The starting design was a 90-residue helical minibinder against an Agenet domain-containing protein from Mesangiospermae.

Target sequence: MVFRRGDQVEVSSKEDGFAGSYFPATVVSELTKEEYIVQYMTLLKEDKSGPLREIVAPDEIRPVPPEIPATGFNLRDRVDAFANDGWWVGKITGKIGAKYFVRFQSTGDEGAYSLSDLRVHQEYVNGKWVPS

Starting binder: KKSFALYLRIFKEKLKRVQSLLEELKEADKKGKISAEELEEIISANKSLYKSYEELKKAASEKDSKKLVEAFKELGEITRKLNEIKRKIQ

Co-folded model of the target and the binder:
Amino acid sequence: MVFRRGDQVEVSSKEDGFAGSYFPATVVSELTKEEYIVQYMTLLKEDKSGPLREIVAPDEIRPVPPEIPATGFNLRDRVDAFANDGWWVGKITGKIGAKYFVRFQSTGDEGAYSLSDLRVHQEYVNGKWVPS
Amino acid sequence: KKSFALYLRIFKEKLKRVQSLLEELKEADKKGKISAEELEEIISANKSLYKSYEELKKAASEKDSKKLVEAFKELGEITRKLNEIKRKIQ
Repeated sequence: MVFRRGDQVEVSSKEDGFAGSYFPATVVSELTKEEYIVQYMTLLKEDKSGPLREIVAPDEIRPVPPEIPATGFNLRDRVDAFANDGWWVGKITGKIGAKYFVRFQSTGDEGAYSLSDLRVHQEYVNGKWVPS
Repeated sequence: KKSFALYLRIFKEKLKRVQSLLEELKEADKKGKISAEELEEIISANKSLYKSYEELKKAASEKDSKKLVEAFKELGEITRKLNEIKRKIQ
């Protein structure tokens, strides 16, 4: 997939602690066939002077996944929870009232999230979205 | 790639969540909703939290993102155990 200036994308990382995270961003430019400059939607530079920009490789960037409507989730469903300005893959471990508990793959911690903060987890493989 | 400031911000927010959860469970204990066994688990989790907090302070002062992640993974089990108690008392 080729990305162009202005495309809305999600940026992943292989760094420990960020596995399974996807941060919303916009493509600023293609530097080379193997490098894109992205600007994060909400992540800031260390000095907080403005939005963070990074140079990322093609395997660190994907389109925004299509919306899959969900009225609820079941135990062990793989979901993404929106937290800390990004989407984090985890599994449903329980529910209290309207809140779902999600255990995160990256750090092993668990949080409680409303349905509006969750989405069906999808993998982007060879230009195709697949459910997981 | 990801800045140390981002690691620190994420980590502080997760720590605040554990602290909030502990406060919530302590209030539930005052209302008689916590069994003696669950109270022992909460006290043990609180001791573990203080230990993790000291490790986190050290990692933060050294700007060591790898140590932050390692310390946070230890905190993850504390969070899971406390949430299990919360689910049981609901």

The binder lay against the target through its N-terminal loop and helices 1 and 3. Lys1 and Lys2 paired with target Glu60 and Glu54, while Leu6 and Ile10 on helix 1 covered a hydrophobic patch around target Phe18. Helix 3 ran from target Asp16 across to target Ile96 and Phe101.

All structures and binding effects here were computed rather than measured, reflecting how a structure prediction model judged each interface. Each trial made replacements in the best binder so far, called the template. Residues belong to the binder unless marked as the target's.

## Trial 1: positions 1, 2 and 80

Lys1→Gly + Lys2→Arg + Arg80→Lys sharply decreased predicted affinity. The lysines had tied the N-terminal loop to target glutamates, while Arg80 on helix 3 had sat near the like-charged target Arg103. Glycine cannot keep a salt bridge, which may have contributed, but the variant could not be placed reliably enough to tell.

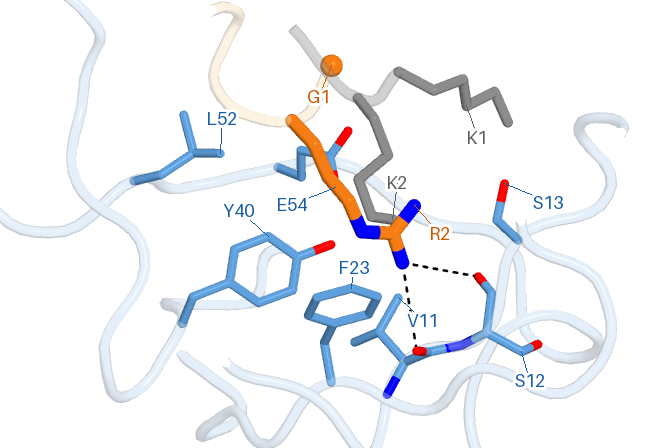
Lys2→Arg and Lys1→Gly near target Phe23, Tyr40 and Glu54, with old side chains gray, new ones orange and target residues blue. In every panel, a dashed line is a polar contact in that particular model; a bond that most other predictions lack is treated as absent in the text.

## Trial 2: positions 6, 63 and 76

Leu6→Phe + Lys63→Arg + Gly76→Ala brought a large increase in predicted affinity and became the template. Phe6 kept leucine's contacts with target Phe18 and Leu43 and also reached target Phe23 and Tyr40, plausibly filling this aromatic patch better. Loop residue Arg63 gained a salt bridge to target Glu46, and Ala76 rested on target Thr107, which glycine had only grazed. The pose also shifted, and no replacement could be credited alone.

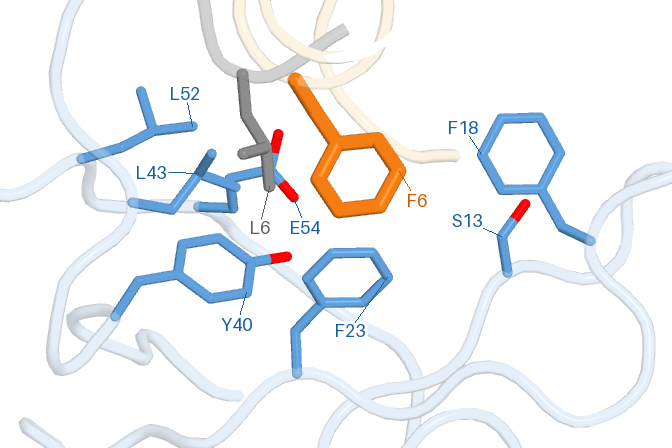
Leu6→Phe among target Phe18, Phe23, Tyr40 and Leu43, with the old binder overlaid on the new pose.

## Trial 3: positions 3 and 9

With Ser3→Tyr + Arg9→Asn, predicted affinity decreased. Ser3 had held target Glu54 through both backbone and side chain. Tyrosine reached target Glu15 and Phe18 but lost the backbone hydrogen bond, and position 9 lost contact with target Leu43. The binder shifted, perhaps to accommodate the bulky ring.

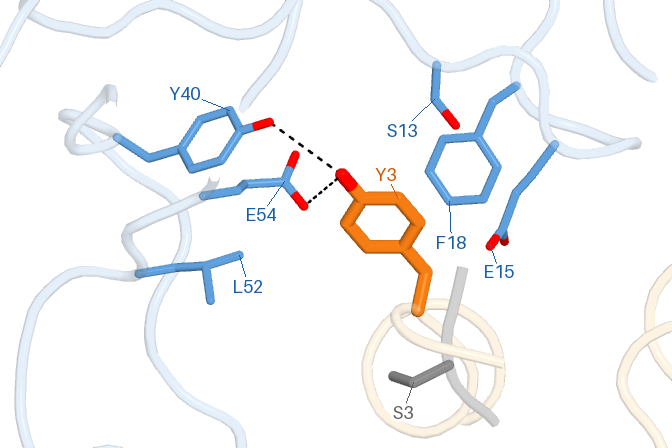
Ser3→Tyr near target Glu15, Phe18 and Glu54, with the old binder overlaid on the new pose.

## Trial 4: positions 3 and 72

Ser3→Lys + Phe72→Ser caused a large decrease in predicted affinity. Despite its complementary charge, Lys3 let go of target Glu54. On helix 3, Ser72 could not replace the ring that had lain against target Phe18, Trp88 and Thr107. The pose moved, probably because polar and hydrophobic anchors went together.

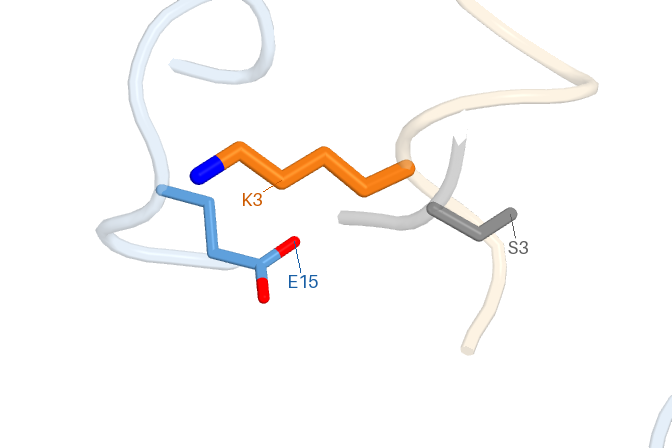
Ser3→Lys near target Glu15, with the old binder overlaid on the new pose.

## Trial 5: positions 2, 10 and 80

After Lys2→Arg + Ile10→Thr + Arg80→Lys, predicted affinity decreased steeply, and no dependable binding geometry emerged. Ile10 had nestled against target Phe18, Phe23 and Trp88, a poor setting in principle for the smaller, polar threonine. However, trial 1 shared the other replacements and also lost its pose, leaving the cause unresolved.

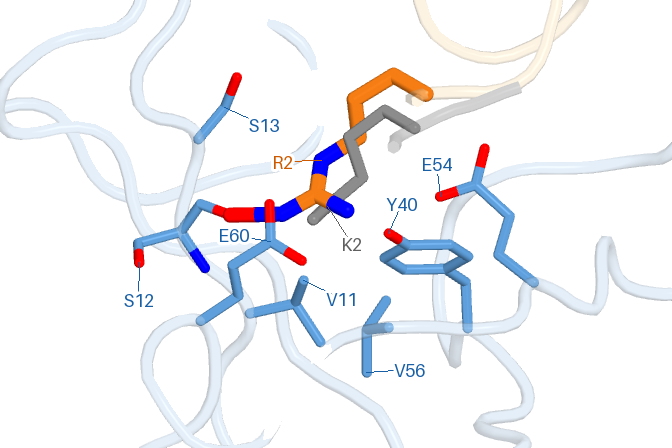
Lys2→Arg near target Ser12, Ser13 and Glu60.

## Trial 6: positions 9, 13 and 90

Arg9→Asn + Glu13→Ser + Gln90→Asn increased predicted affinity and was carried forward. Asn9 stayed against target Leu43, hydrogen-bonded to the backbone of target Leu44, and removed a positive charge near target Lys48. Ser13 settled against target Asn84, while the terminal Asn90 only brushed target Ile96. Reduced repulsion and a closer polar fit may have helped, although Asn9 had found no stable partner alongside Tyr3 in trial 3.

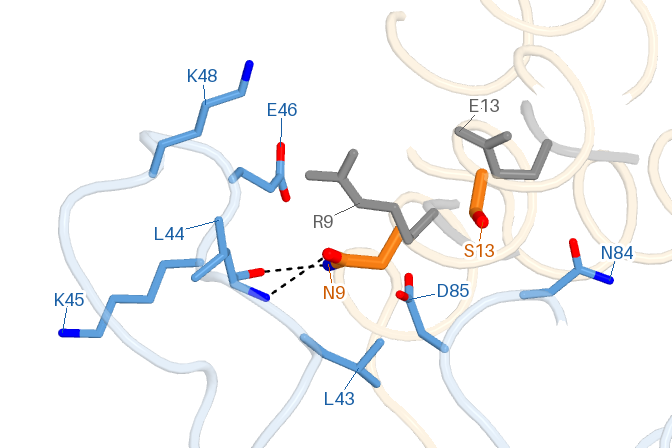
Arg9→Asn and Glu13→Ser near target Leu43, Leu44, Lys48 and Asn84.

## Trial 7: positions 79 and 87

Thr79→Ser + Arg87→Trp gave an increase in predicted affinity, making this the template. On helix 3, Ser79 turned a simple contact with target Asp109 into a hydrogen bond. Trp87 gave up arginine's bonds to target Thr93 and Glu110 and spread over target Gly94, Ile96 and Phe101, a nonpolar strand surface suited to a broad ring. Either change could explain the gain.

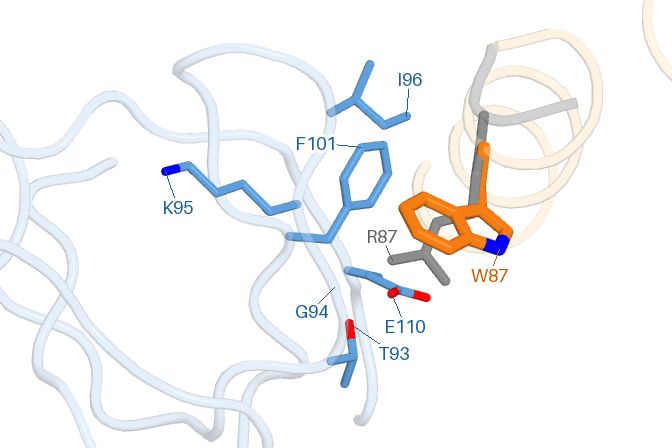
Arg87→Trp near target Gly94, Ile96, Phe101 and Glu110.

## Trial 8: positions 10, 45 and 87

Ile10→Pro + Ala45→Leu + Trp87→Arg left predicted affinity about unchanged, so the template stayed. Pro10 still touched target Phe18 and Phe23, despite proline's tendency to disturb helices, and position 45 on helix 2 remained outside the interface. Arg87 recovered its bonds to target Thr93 and Glu110, suggesting that this site could accept either polar or aromatic contacts.

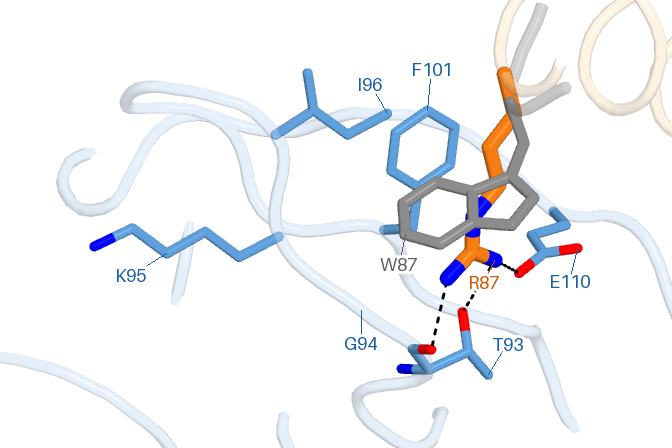
Trp87→Arg near target Thr93, Phe101 and Glu110.

## Trial 9: positions 3 and 6

Ser3→Arg + Phe6→Gln greatly decreased predicted affinity. In a shifted pose, Arg3 formed a salt bridge with target Glu54 but lacked serine's backbone bond to it. Gln6 bonded to the backbone of target Leu44 and left target Phe23 and Tyr40. The new polar contacts apparently did not repay the loss of aromatic packing.

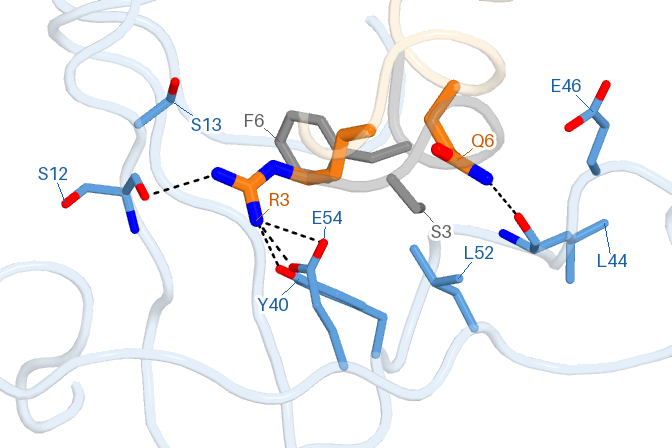
Phe6→Gln and Ser3→Arg near target Tyr40, Leu44 and Glu54, with the old binder overlaid on the new pose.

## Trial 10: positions 2 and 86

Lys2→Arg + Lys86→Tyr made little difference to predicted affinity and was not kept. Arg2 retained lysine's links to target Ser12 and Glu60 and added a salt bridge to target Glu54. Position 86 traded target Phe101 for target Ile96. Ser13 lost its hydrogen bond to target Asn84, possibly offsetting any gain.

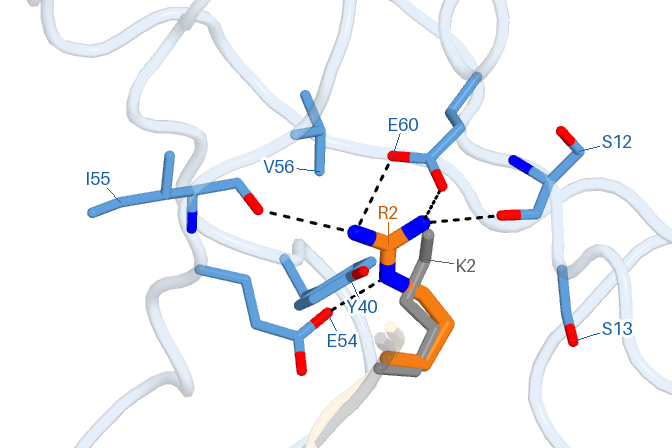
Lys2→Arg near target Ser12, Glu54, Ile55 and Glu60.

## Trial 11: positions 4, 6 and 10

With Phe4→Leu + Phe6→Trp + Ile10→Phe came a large decrease in predicted affinity. Position 4 remained peripheral, while the bigger rings reached further, Trp6 to target Phe18 and Leu52, and Phe10 to target Leu43, Asn84 and Trp88. Yet Tyr7, Lys14 and Val69 each lost contacts, hinting that the patch was overfilled.

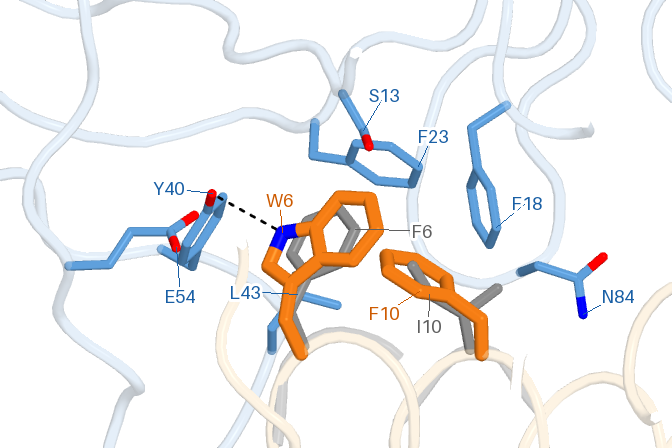
Phe6→Trp and Ile10→Phe among target Phe18, Phe23, Tyr40 and Leu43.

## Trial 12: positions 5, 9 and 79

Ala5→Pro + Asn9→His + Ser79→Asp decreased predicted affinity. Pro5 lost alanine's contact with target Glu46, whereas His9 kept the bond to target Leu44 and added another to target Asp85. Asp79 put a negative charge beside target Asp109 where a hydrogen bond had been, making repulsion a likely contributor.

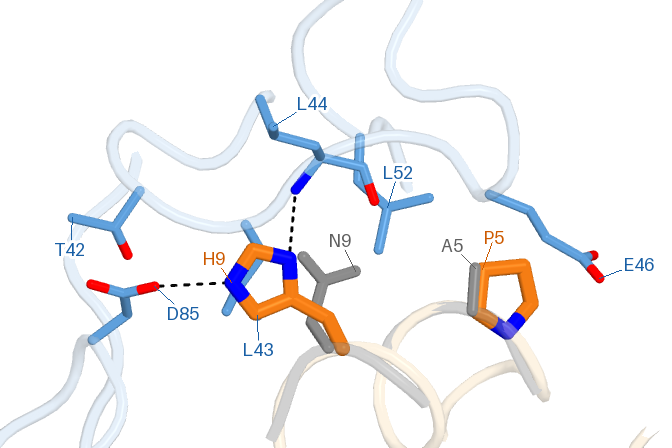
Asn9→His and Ala5→Pro near target Leu44, Glu46, Leu52 and Asp85.

## Trial 13: positions 6, 69 and 80

For Phe6→His + Val69→Leu + Arg80→Lys, predicted affinity decreased. His6 hydrogen-bonded to target Tyr40 and Glu54 but no longer touched target Phe23. Leu69 kept valine's partners, and Lys80 kept the backbone bond to target Asp109 while losing arginine's packing there. Thinner packing at either 6 or 80 could account for the result.

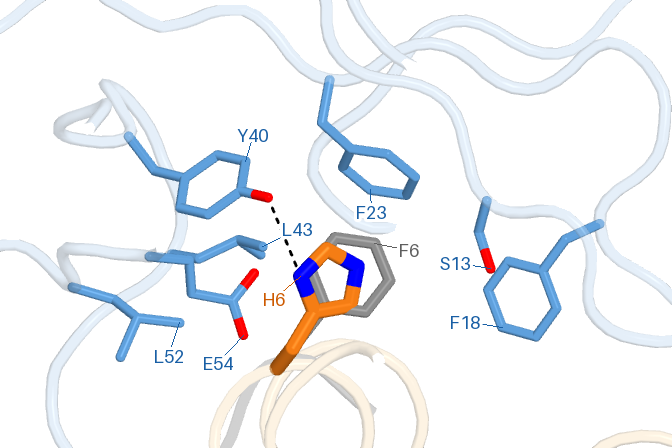
Phe6→His near target Phe23, Tyr40 and Glu54.

## Trial 14: positions 9, 17 and 83

Asn9→Gln + Arg17→Lys + Asn83→Ile led to a decrease in predicted affinity. Gln9 reproduced asparagine's contacts. Lys17 on helix 1 left target Tyr113 for target Asn84, and the Ile83 side chain could not hydrogen-bond to the backbone of target Glu110. A looser hold on that target strand was a plausible cause.

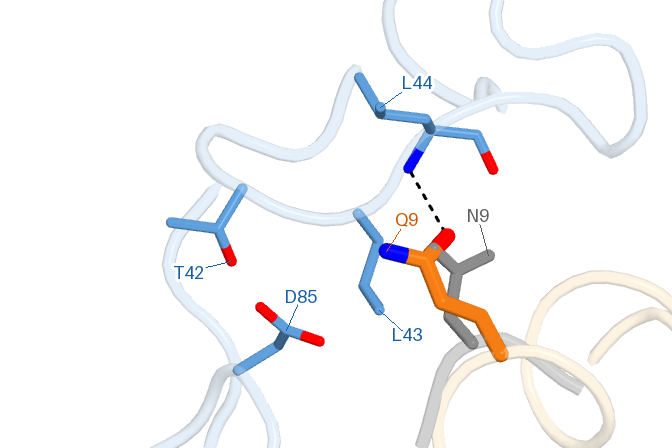
Asn9→Gln near target Leu43, Leu44 and Asp85.

## Trial 15: positions 4, 6 and 13

Phe4→Leu + Phe6→His + Ser13→Pro strongly decreased predicted affinity, and the complex was too uncertain to read new contacts from. Histidine made the hydrophobic position 6 more polar. Proline removed the hydroxyl at position 13, which had bonded to target Asn84, and may also have distorted helix 1.

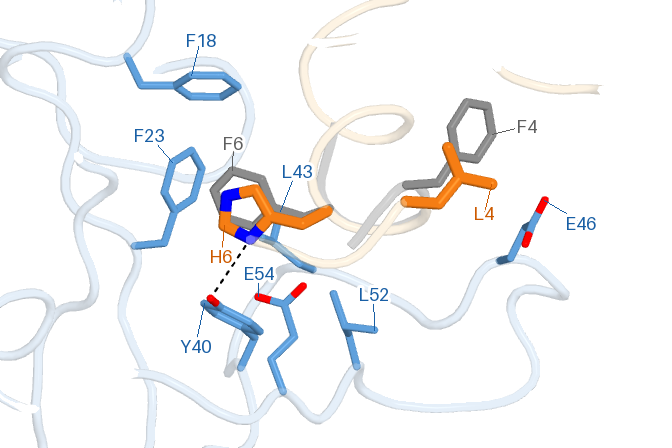
Phe6→His and Phe4→Leu near target Phe23, Tyr40 and Glu46.

## Trial 16: positions 69, 72 and 76

Val69→Arg + Phe72→Tyr + Ala76→Gln decreased predicted affinity. Arg69 gained a salt bridge to target Glu15 but left target Phe18, and Gln76 lost touch with target Asp109. Tyr72 bonded to target Asn84 as Ser13 lost its own bond there. Larger, more polar side chains seemed to fit this face of helix 3 less well.

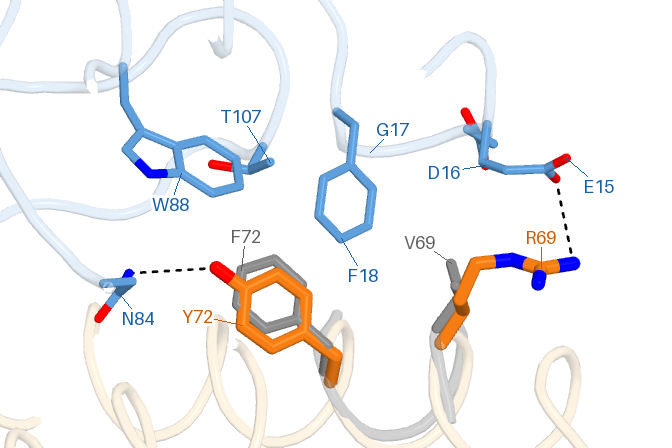
Phe72→Tyr and Val69→Arg near target Glu15, Phe18, Asn84 and Trp88.

## The resulting design

The best design was the template from trial 7, with predicted affinity far above the start and a confidently modelled interface. It carried Leu6→Phe + Arg9→Asn + Glu13→Ser + Lys63→Arg + Gly76→Ala + Thr79→Ser + Arg87→Trp + Gln90→Asn.

Final binder: KKSFAFYLNIFKSKLKRVQSLLEELKEADKKGKISAEELEEIISANKSLYKSYEELKKAASERDSKKLVEAFKELAEISRKLNEIKWKIN

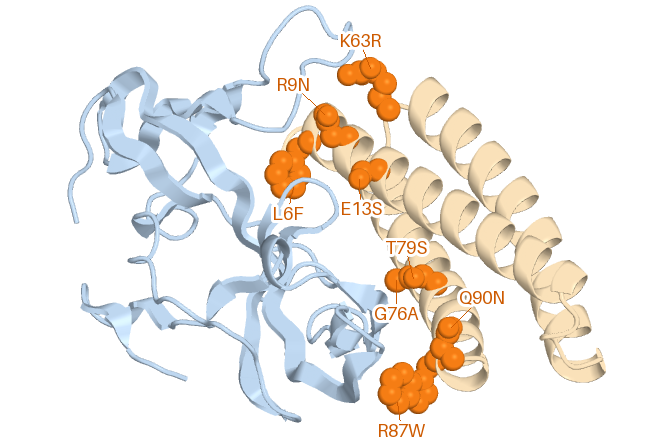
The final complex, with the target pale blue, the binder pale orange and side chains that differ from the start as orange spheres.

Because replacements always came in groups, preferences at single positions remained inferences. The predictions favored a closely fitted hydrophobic center: Phe6 against target Phe23, Tyr40 and Leu43, a medium-sized nonpolar residue at 10, and Phe72 against target Phe18 and Trp88, flanked by compact Val69 and Ala76.

Around it, they favored short hydrogen-bonding side chains: Ser3 to target Glu54, Asn9 to target Leu44, Ser13 to target Asn84, Ser79 to target Asp109 and Asn83 to target Glu110. Positive residues at 2 and 63 met target Glu60 and Glu46, Arg17 held target Tyr113, and either tryptophan or arginine appeared to serve at 87.

The predictions disfavored designs with polar residues at 6, 10 or 72, enlarged rings at both 6 and 10, a long side chain at 3, proline at 13, or a negative charge facing target Asp109.